Designing an antibody against a Tautonia sigma 54 modulation protein

The target, sigma 54 modulation protein / S30EA ribosomal protein from Tautonia (possibly one domain of it): MRVVVRGVGVVVDRAIREHAGRRVGSALGRFGPRLGRVTLRLSIDGGSAVPGVRCGVTLGMPDGSVGVEDSGDEAFEAISRAVDRAGRALGREVDRRRAAI

The starting antibody Fv, numbered sequentially along each chain: VH: QVQLVESGAEVKKPGSSVKVSCKASGGAFLAYATSWVRQAPGRGLEWMGRFNPLLDAANYAQNFPGRVTITADKSTSTVYMELRSLTSDDTAVYYCARGSSSSDLGVWGQGTMVTVSS VL: AIRMTQSPSTLSASVGDRVTITCRASQTNKNRRAWYQQKPGKAPKLLIYDISTLQSGVPSRFSGSGSGTEFTLTISSLQPDDFATYYCQQKDSSGIITFGQGTRLEIK

A model of the two together, with the target as the first chain:
């Protein structure tokens, strides 16, 4: 499992990358054998009256992908919220694929 | 390493205002929101609010309605906290603080003593 | 508004003791939680963030745990340097930070 963090208009330093790695490990580690690349994309959230940071998460798998997003008041929080949401979404997708067999 | 350096101690009269500065050195100023936390003598910590220079936006605690303004000057990497309509209950040490490994407050300024007396 | 109740308010202990400090929130799952140490005349120092992650440079005798409305700080073998005041902290979903009222850890 490889974690990539990119920013558009948001500074991504070493501390933010390390935070992303810890959160992905904590929330997604149980799915590690299924995951190739986990991509986090940070941007300024322009879709709210209150400014925030948006984090989009794409979970790459051999047989498809899962994408979610969430927002926070800064990059650390946006990452935490989006990665937690991704873990729940992946859990539902894994369950759905098992039921369809 | 990031250091936060605050302005010097102040003595103020009731009804006036105070503006404390917090200069960041090292690291990426735009990557982090800066919070202000105060502590009255012998008392606990009280979060006042935060400013995020990336978003050019502040959030405030509800227990300071209309009295606190937090701003920044990106060119000097400095965050300011202004507290208006001072009373003796505002006598405290005022800290600036920000994240380092998470949004939790890993880096702190040295504190600024503000004394409000007549 | 989230209320934070930290217990005990004062704790007397001896070097080598195991101590536990508890913080209880009036509501809420999924809030961010941290612990701070403060010595007289000094700024607070972050010990633990994300419930159980040690900040860099913090001794391994410190640990954190918890879920739901309760979370704890444990010092497994108290050292002389550990006599201080400890604060829990929570950040809610709207970004509001709240501190517990503090626990003063004194030498017995």
């Amino acid at each position: 499992m490889r974690v990539v963090v990119r920013g558009v208009g948001v500074v991504v330093d070493r501390a933010i990358r390390e935070h992303a790695g810890r959160r992905v490990g904590s929330a997604l580690g149980r799915f590690g054998p299924r995951l190739g690349r986990v991509t986090l994309r940070l941007s300024i959230d322009g879709g709210s009256a209150v400014p925030g940071v948006r984090c989009g998460v794409t979970l790459g798998m051999p047989d498809g992908s899962v994408g979610v997003e969430d927002s926070g008041d800064e990059a650390f929080e946006a990452i935490s919220r989006a990665v937690d949401r991704a873990g729940r979404a992946l859990g539902r997708e894994v369950d759905r694929r098992r039921a369809a067999i | 390493q990031v250091q936060l350096v605050e302005s010097g101690a102040e003595v103020k009269k009731p009804g006036s205002s105070v503006k404390v500065s917090c200069k960041a050195s090292g690291g990426a100023f735009l990557a982090y929101a800066t919070s202000w936390v105060r502590q009255a003598p012998g008392r606990g910590l009280e979060w006042m609010g935060r400013f995020n220079p990336l978003l050019d936006a502040a959030n405030y605690a509800q227990n300071f309605p209309g009295r606190v303004t937090i701003t920044a000057d990106k060119s000097t990497s400095t965050v300011y906290m202004e507290l208006r309509s001072l009373t003796s209950d505002d006598t405290a040490v005022y800290y600036c603080a920000r994240g380092s490994s998470s949004s939790d407050l890993g880096v702190w300024g040295q504190g600024t003593m503000v004394t409000v007396s007549s | 508004a989230i209320r934070m109740t930290q217990s005990p308010s004062t704790l007397s202990a001896s070097v080598g003791d195991r101590v536990t400090i508890t913080c209880r929130a009036s509501q809420t799952n999924k809030n961010r939680r941290a612990w701070y140490q403060q010595k007289p005349g000094k700024a607070p120092k972050l010990l633990i963030y994300d419930i159980s992650t040690l900040q860099s440079g913090v001794p391994s005798r410190f640990s954190g745990s918890g879920s739901g409305t309760e979370f704890t700080l444990t010092i497994s073998s108290l050292q002389p340097d550990d006599f201080a005041t400890y604060y829990c902290q929570q950040k809610d979903s709207s970004g509001i930070i709240t501190f517990g009222q503090g626990t003063r850890l004194e030498i017995k």

Every structure here was modeled, so each effect on binding is a prediction rather than a measurement.

1. The first swap was heavy-chain L55F in CDR-H2, where the leucine lay against the target's I44, P51 and G52. This design was predicted to perform worse than the reference, the best design so far and at this point the starting Fv. Phenylalanine reached the same residues, while heavy-chain L54 lost touch with target V10. The larger ring may have disturbed its neighbor for no gain.

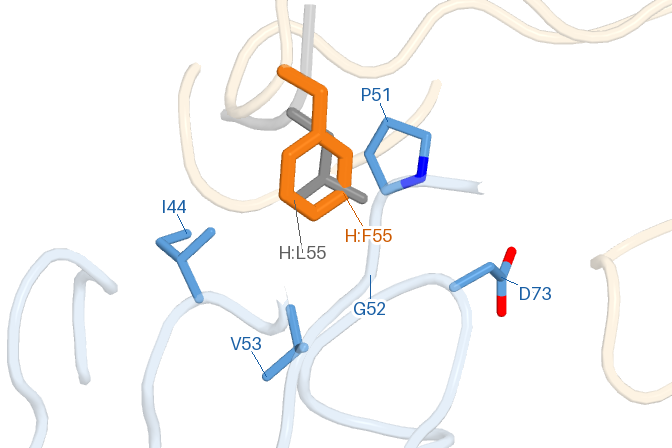
Heavy-chain L55F near target I44, P51 and G52, with the old side chain gray, the new one orange and target residues blue. Throughout, dashed lines are the polar contacts of just the one model drawn; the text follows the consensus of the predictions, so the two can differ.

2. Light-chain S94R replaced a CDR-L3 serine that had no steady contact with the target. Compared with the reference, this design showed a predicted gain in affinity, and it became the new reference. The arginine only grazed target D73, but heavy-chain R50 added a salt bridge to target E74, and the heavy-chain A33 backbone hydrogen-bonded to that glutamate. Light-chain R32 lost its salt bridge to target D84 but also escaped the like charge of target R23. The benefit was probably indirect.

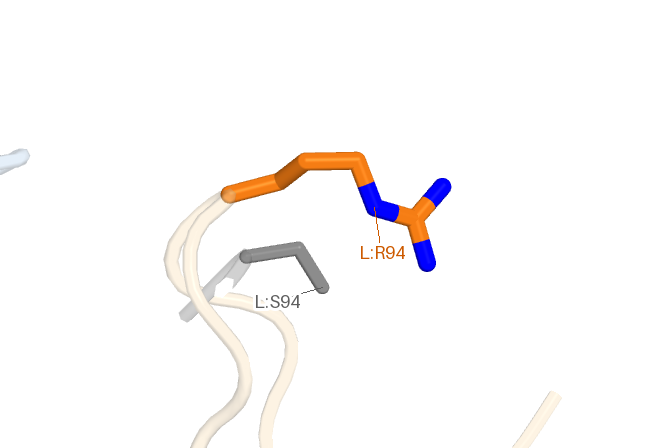
Light-chain S94R, with no target residue close enough to draw.

3. Next came heavy-chain R50K+L54V with light-chain G95F. R50 had formed salt bridges with target D73 and E74, L54 had touched target V10 and I44, and G95 had just brushed D73. The calculations indicated that the combination strongly disfavored complex formation. F95 spread across target G72, D73, E77 and R81, but the lysine lost E74 and the valine lost V10. Those shorter side chains may have been costly, though no single swap could be blamed.

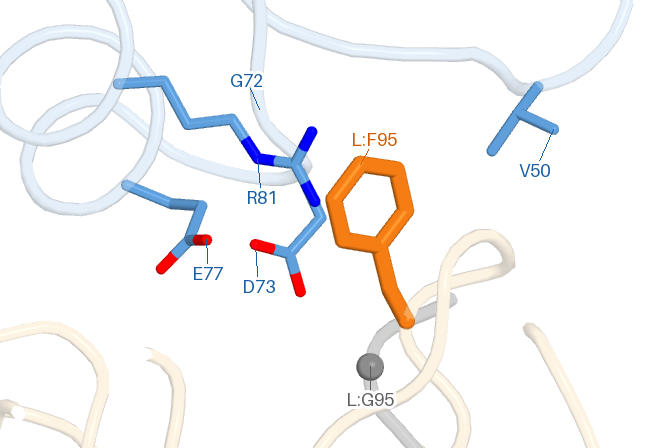
Light-chain G95F near target G72, D73, E77 and R81.

4. Heavy-chain A28L+S101T was combined with light-chain R32K. A28 had lightly touched target V11 and D13, the S101 backbone had hydrogen-bonded to target R22, and R32 had formed a salt bridge with target E77. The design was predicted to perform far worse than the reference. It could not be placed reliably on the target, leaving no contacts to explain the loss.

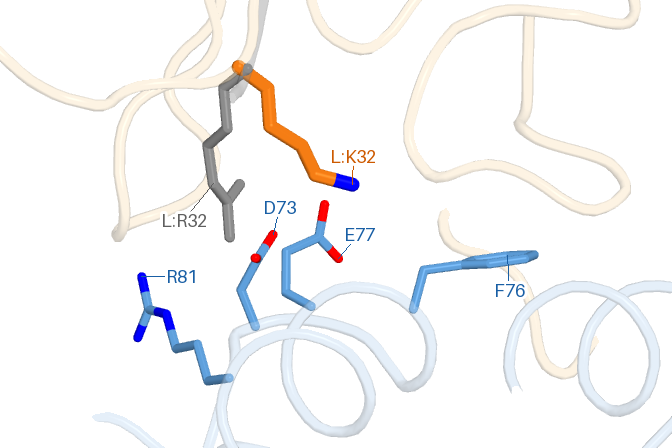
Light-chain R32K laid onto the reference pose, near target D73, F76, E77 and R81.

5. Heavy-chain L54F changed the CDR-H2 leucine that rested against target V10 and I44. Predicted affinity was about the same as the reference's, so the swap was set aside. The ring kept those contacts and extended to target G52, V53 and E74, while heavy-chain L55 lost target P51. This largely hydrophobic patch seemed to have room for an aromatic group, with the gain perhaps offset next door.

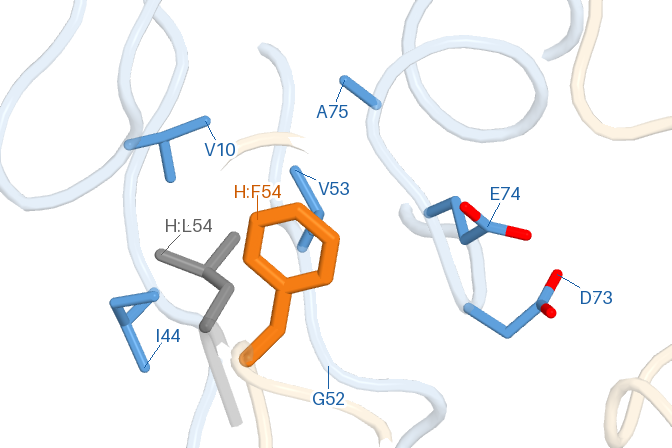
Heavy-chain L54F among target V10, I44, G52, V53 and E74.

6. Heavy-chain S101G removed the side chain of the CDR-H3 serine whose backbone bonded to target R22. In the calculations, this disfavored complex formation. The backbone bond survived, and heavy-chain L30 and L55 gained contacts with target V11 and I44, respectively. However, heavy-chain Y32 lost its packing against target D13, and light-chain K91 lost a salt bridge to target E77. Glycine may have loosened the loop.

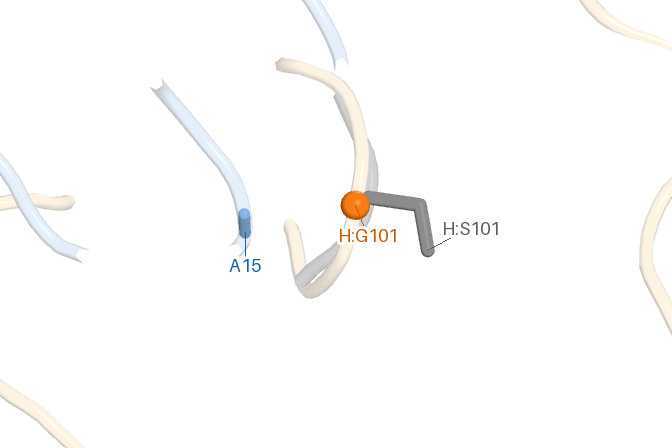
Heavy-chain S101G near target A15.

7. Heavy-chain S103N altered a CDR-H3 serine that sat against target F76 and hydrogen-bonded to target E77. The modeled design performed far worse than the reference. Asparagine touched both residues but did not make the hydrogen bond, and the salt bridge from light-chain K91 to E77 disappeared. A small hydroxyl apparently fit this helix in a way the longer amide could not.

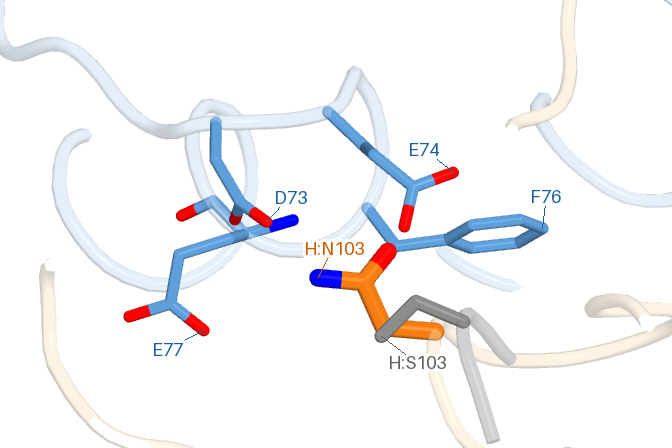
Heavy-chain S103N near target E74, F76 and E77.

8. Heavy-chain R50Y replaced the CDR-H2 arginine that paired with target D73 and E74. Relative to the reference, the design showed a large predicted loss of affinity. Tyrosine touched and hydrogen-bonded to D73, but as a neutral residue it could form neither salt bridge, and light-chain K91 lost its bridge to target E77. Together with design 3, this suggested that the acidic loop favored arginine's combination of charge and reach.

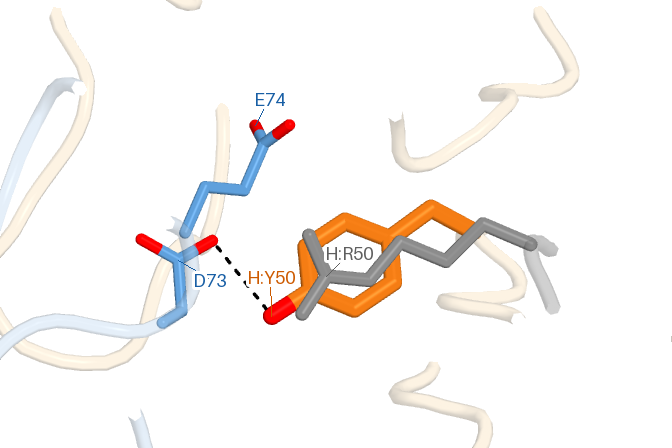
Heavy-chain R50Y beside target D73 and E74.

9. Heavy-chain S103W returned to the serine beside target F76 and E77. The calculations indicated that tryptophan strongly disfavored complex formation. It lay against both residues and hydrogen-bonded to target S80, but the bond to E77 was gone. Heavy-chain Y32 also lost target D13, and heavy-chain L54 lost target I44. As with asparagine, extra size seemed a poor trade for serine's hydrogen bond.

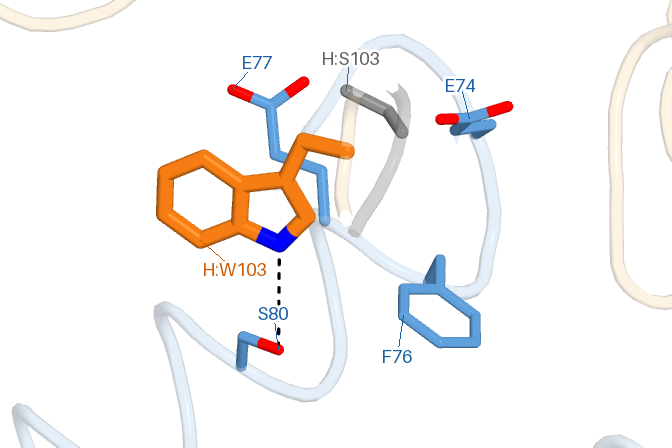
Heavy-chain S103W near target F76, E77 and S80, with the old binder laid onto the new pose.

10. Heavy-chain Y32H changed a CDR-H1 tyrosine that hydrogen-bonded to target D13 and rested against both it and target F76. This design was predicted to perform on par with the reference and was not kept. Histidine preserved those interactions and added target I16, while heavy-chain A28 settled against D13. One polar ring could apparently stand in for the other.

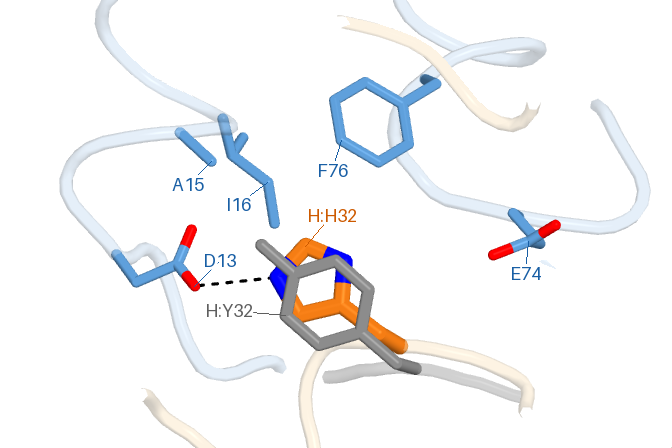
Heavy-chain Y32H near target D13, I16 and F76.

11. Heavy-chain A31V+Y32K+L55E changed residues that had contacted target V11 (from A31), D13 and F76 (from Y32), and P51 and G52 (from L55). Predicted affinity fell far below that of the reference, and modeling gave no trustworthy arrangement of the complex. Placing charges against nonpolar surfaces may have hurt, but the swaps' effects could not be separated.

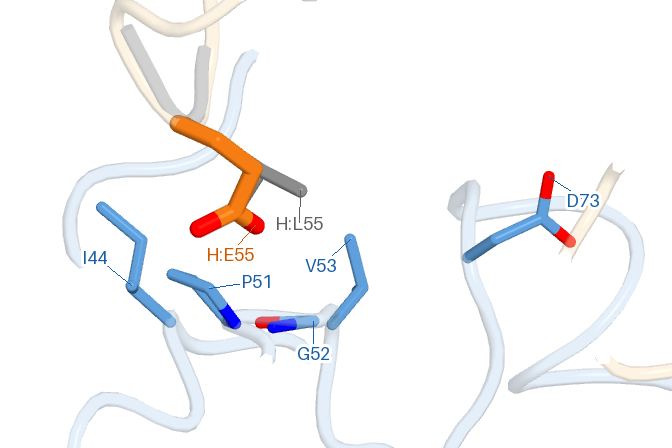
Heavy-chain L55E laid onto the reference pose, near target I44, P51, G52 and V53.

12. Heavy-chain N52I+L54F+L55V reworked CDR-H2. N52 had hydrogen-bonded to the backbone of target D73, L54 had touched target V10 and I44, and L55 had touched target P51 and G52. In the calculations, the trio strongly disfavored complex formation. Isoleucine, lacking a polar side chain, only skimmed D73. F54 met V10 and target V53, and valine kept just P51. Heavy-chain R50 and S103 also lost their bonds to target E74 and E77, respectively. Since L54F alone had been neutral, suspicion fell on the other swaps or the combination.

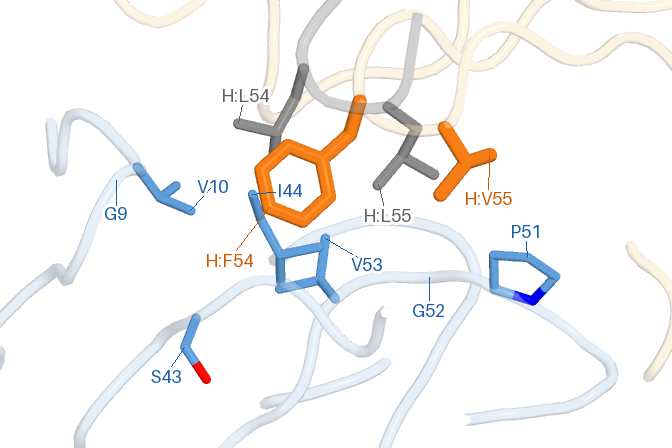
Heavy-chain L54F+L55V near target V10, I44, P51 and V53.

13. Heavy-chain A31G+Y32N+L54F spanned CDR-H1 and CDR-H2. A31 had touched target V11, Y32 had engaged target D13 and F76, and L54 had met target V10 and I44. The design was predicted to perform better than the reference and replaced it. The antibody shifted on the target: G31 made backbone-to-backbone hydrogen bonds with target A75 and F76, N32 hydrogen-bonded to target E74, and F54 nestled among target V10, I16, L42, V53 and A75. Smaller CDR-H1 residues may have allowed a closer approach to the start of the helix, seating the ring better. The credit belonged to the set, as L54F alone had not helped.

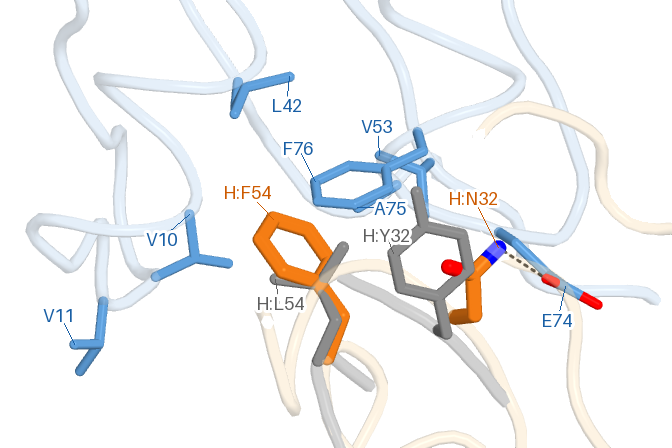
Heavy-chain Y32N+L54F near target V10, L42, V53, E74 and A75, with the old binder laid onto the new pose.

14. Light-chain R32N replaced the CDR-L1 arginine that formed a salt bridge with target E77. Compared with the reference, predicted affinity was essentially unchanged, and the arginine stayed. Asparagine made only glancing contact with E77, suggesting that this bridge contributed little in the shifted pose.

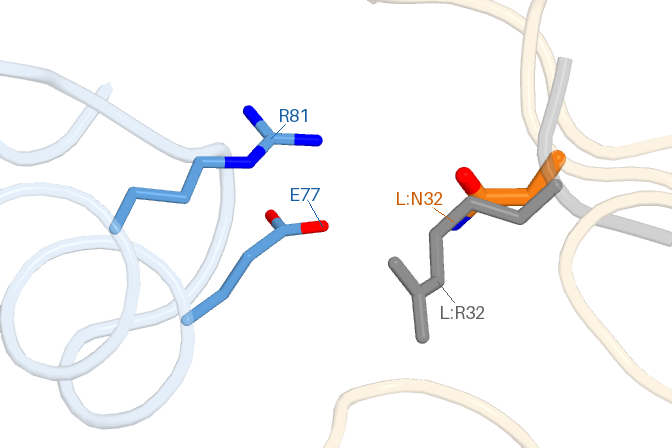
Light-chain R32N near target E77 and R81.

15. Light-chain G95L added a side chain to the CDR-L3 glycine that had skirted target D73. The calculations indicated that it favored complex formation, and it was kept. Leucine lay against target V50 and D73, and heavy-chain S103 gained hydrogen bonds to D73 and target E77. Covering the nonpolar V50 may have helped outweigh the costs: heavy-chain R50 lost its salt bridge to D73, light-chain K91 lost its bridge to target E74, and heavy-chain D104 came near the like charge of E77.

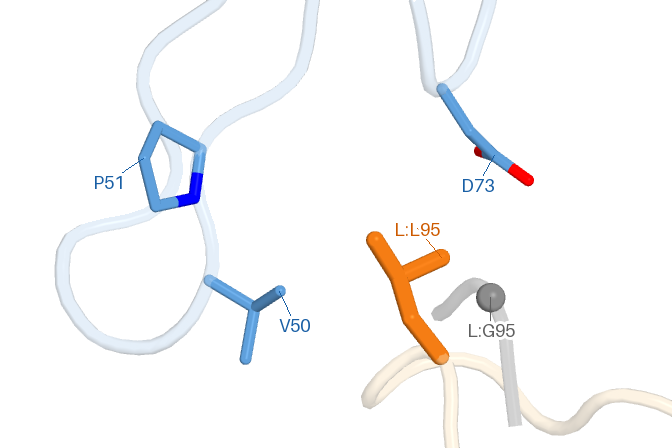
Light-chain G95L near target V50, P51 and D73.

Design 15 was the best overall, predicted to bind far better than the start and with a confidently modeled interface. It carried heavy-chain A31G+Y32N+L54F and light-chain S94R+G95L.

Its sequence: VH: QVQLVESGAEVKKPGSSVKVSCKASGGAFLGNATSWVRQAPGRGLEWMGRFNPFLDAANYAQNFPGRVTITADKSTSTVYMELRSLTSDDTAVYYCARGSSSSDLGVWGQGTMVTVSS VL: AIRMTQSPSTLSASVGDRVTITCRASQTNKNRRAWYQQKPGKAPKLLIYDISTLQSGVPSRFSGSGSGTEFTLTISSLQPDDFATYYCQQKDSRLIITFGQGTRLEIK

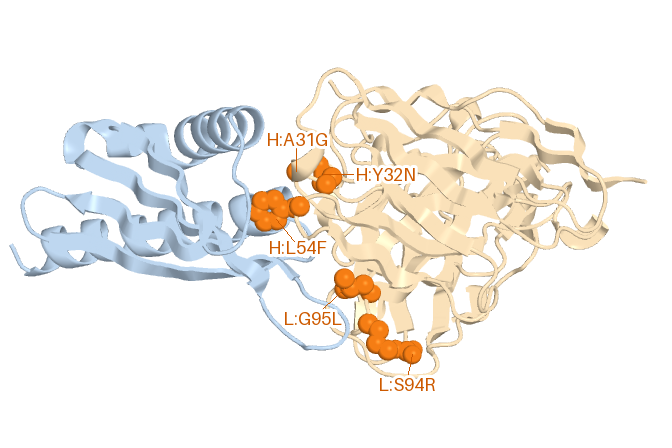
The final complex, with the target pale blue, the binder pale orange and side chains that differ from the start as orange spheres.

The predictions favor a binder that meets the target's acidic D73, E74 and E77 with positive charges and well-placed hydrogen bonds. That means arginine at heavy-chain 50, asparagine at heavy-chain 52 and a small serine at heavy-chain 103, with light-chain K91 pairing with D73. Arginine at light-chain 94 appears to help indirectly, while the one at light-chain 32 seems dispensable.

The target's nonpolar surfaces call for phenylalanine at heavy-chain 54, together with the compact heavy-chain G31 and N32 that bond around target E74 to F76. Leucine suits heavy-chain 55, against target P51 to V53, and light-chain 95, against target V50.

The models argue against enlarging heavy-chain 103, removing the charge at heavy-chain 50, or placing glycine at heavy-chain 101 or phenylalanine at heavy-chain 55. Touching more of this target was not enough, especially when it cost polar bonds to the acidic patch.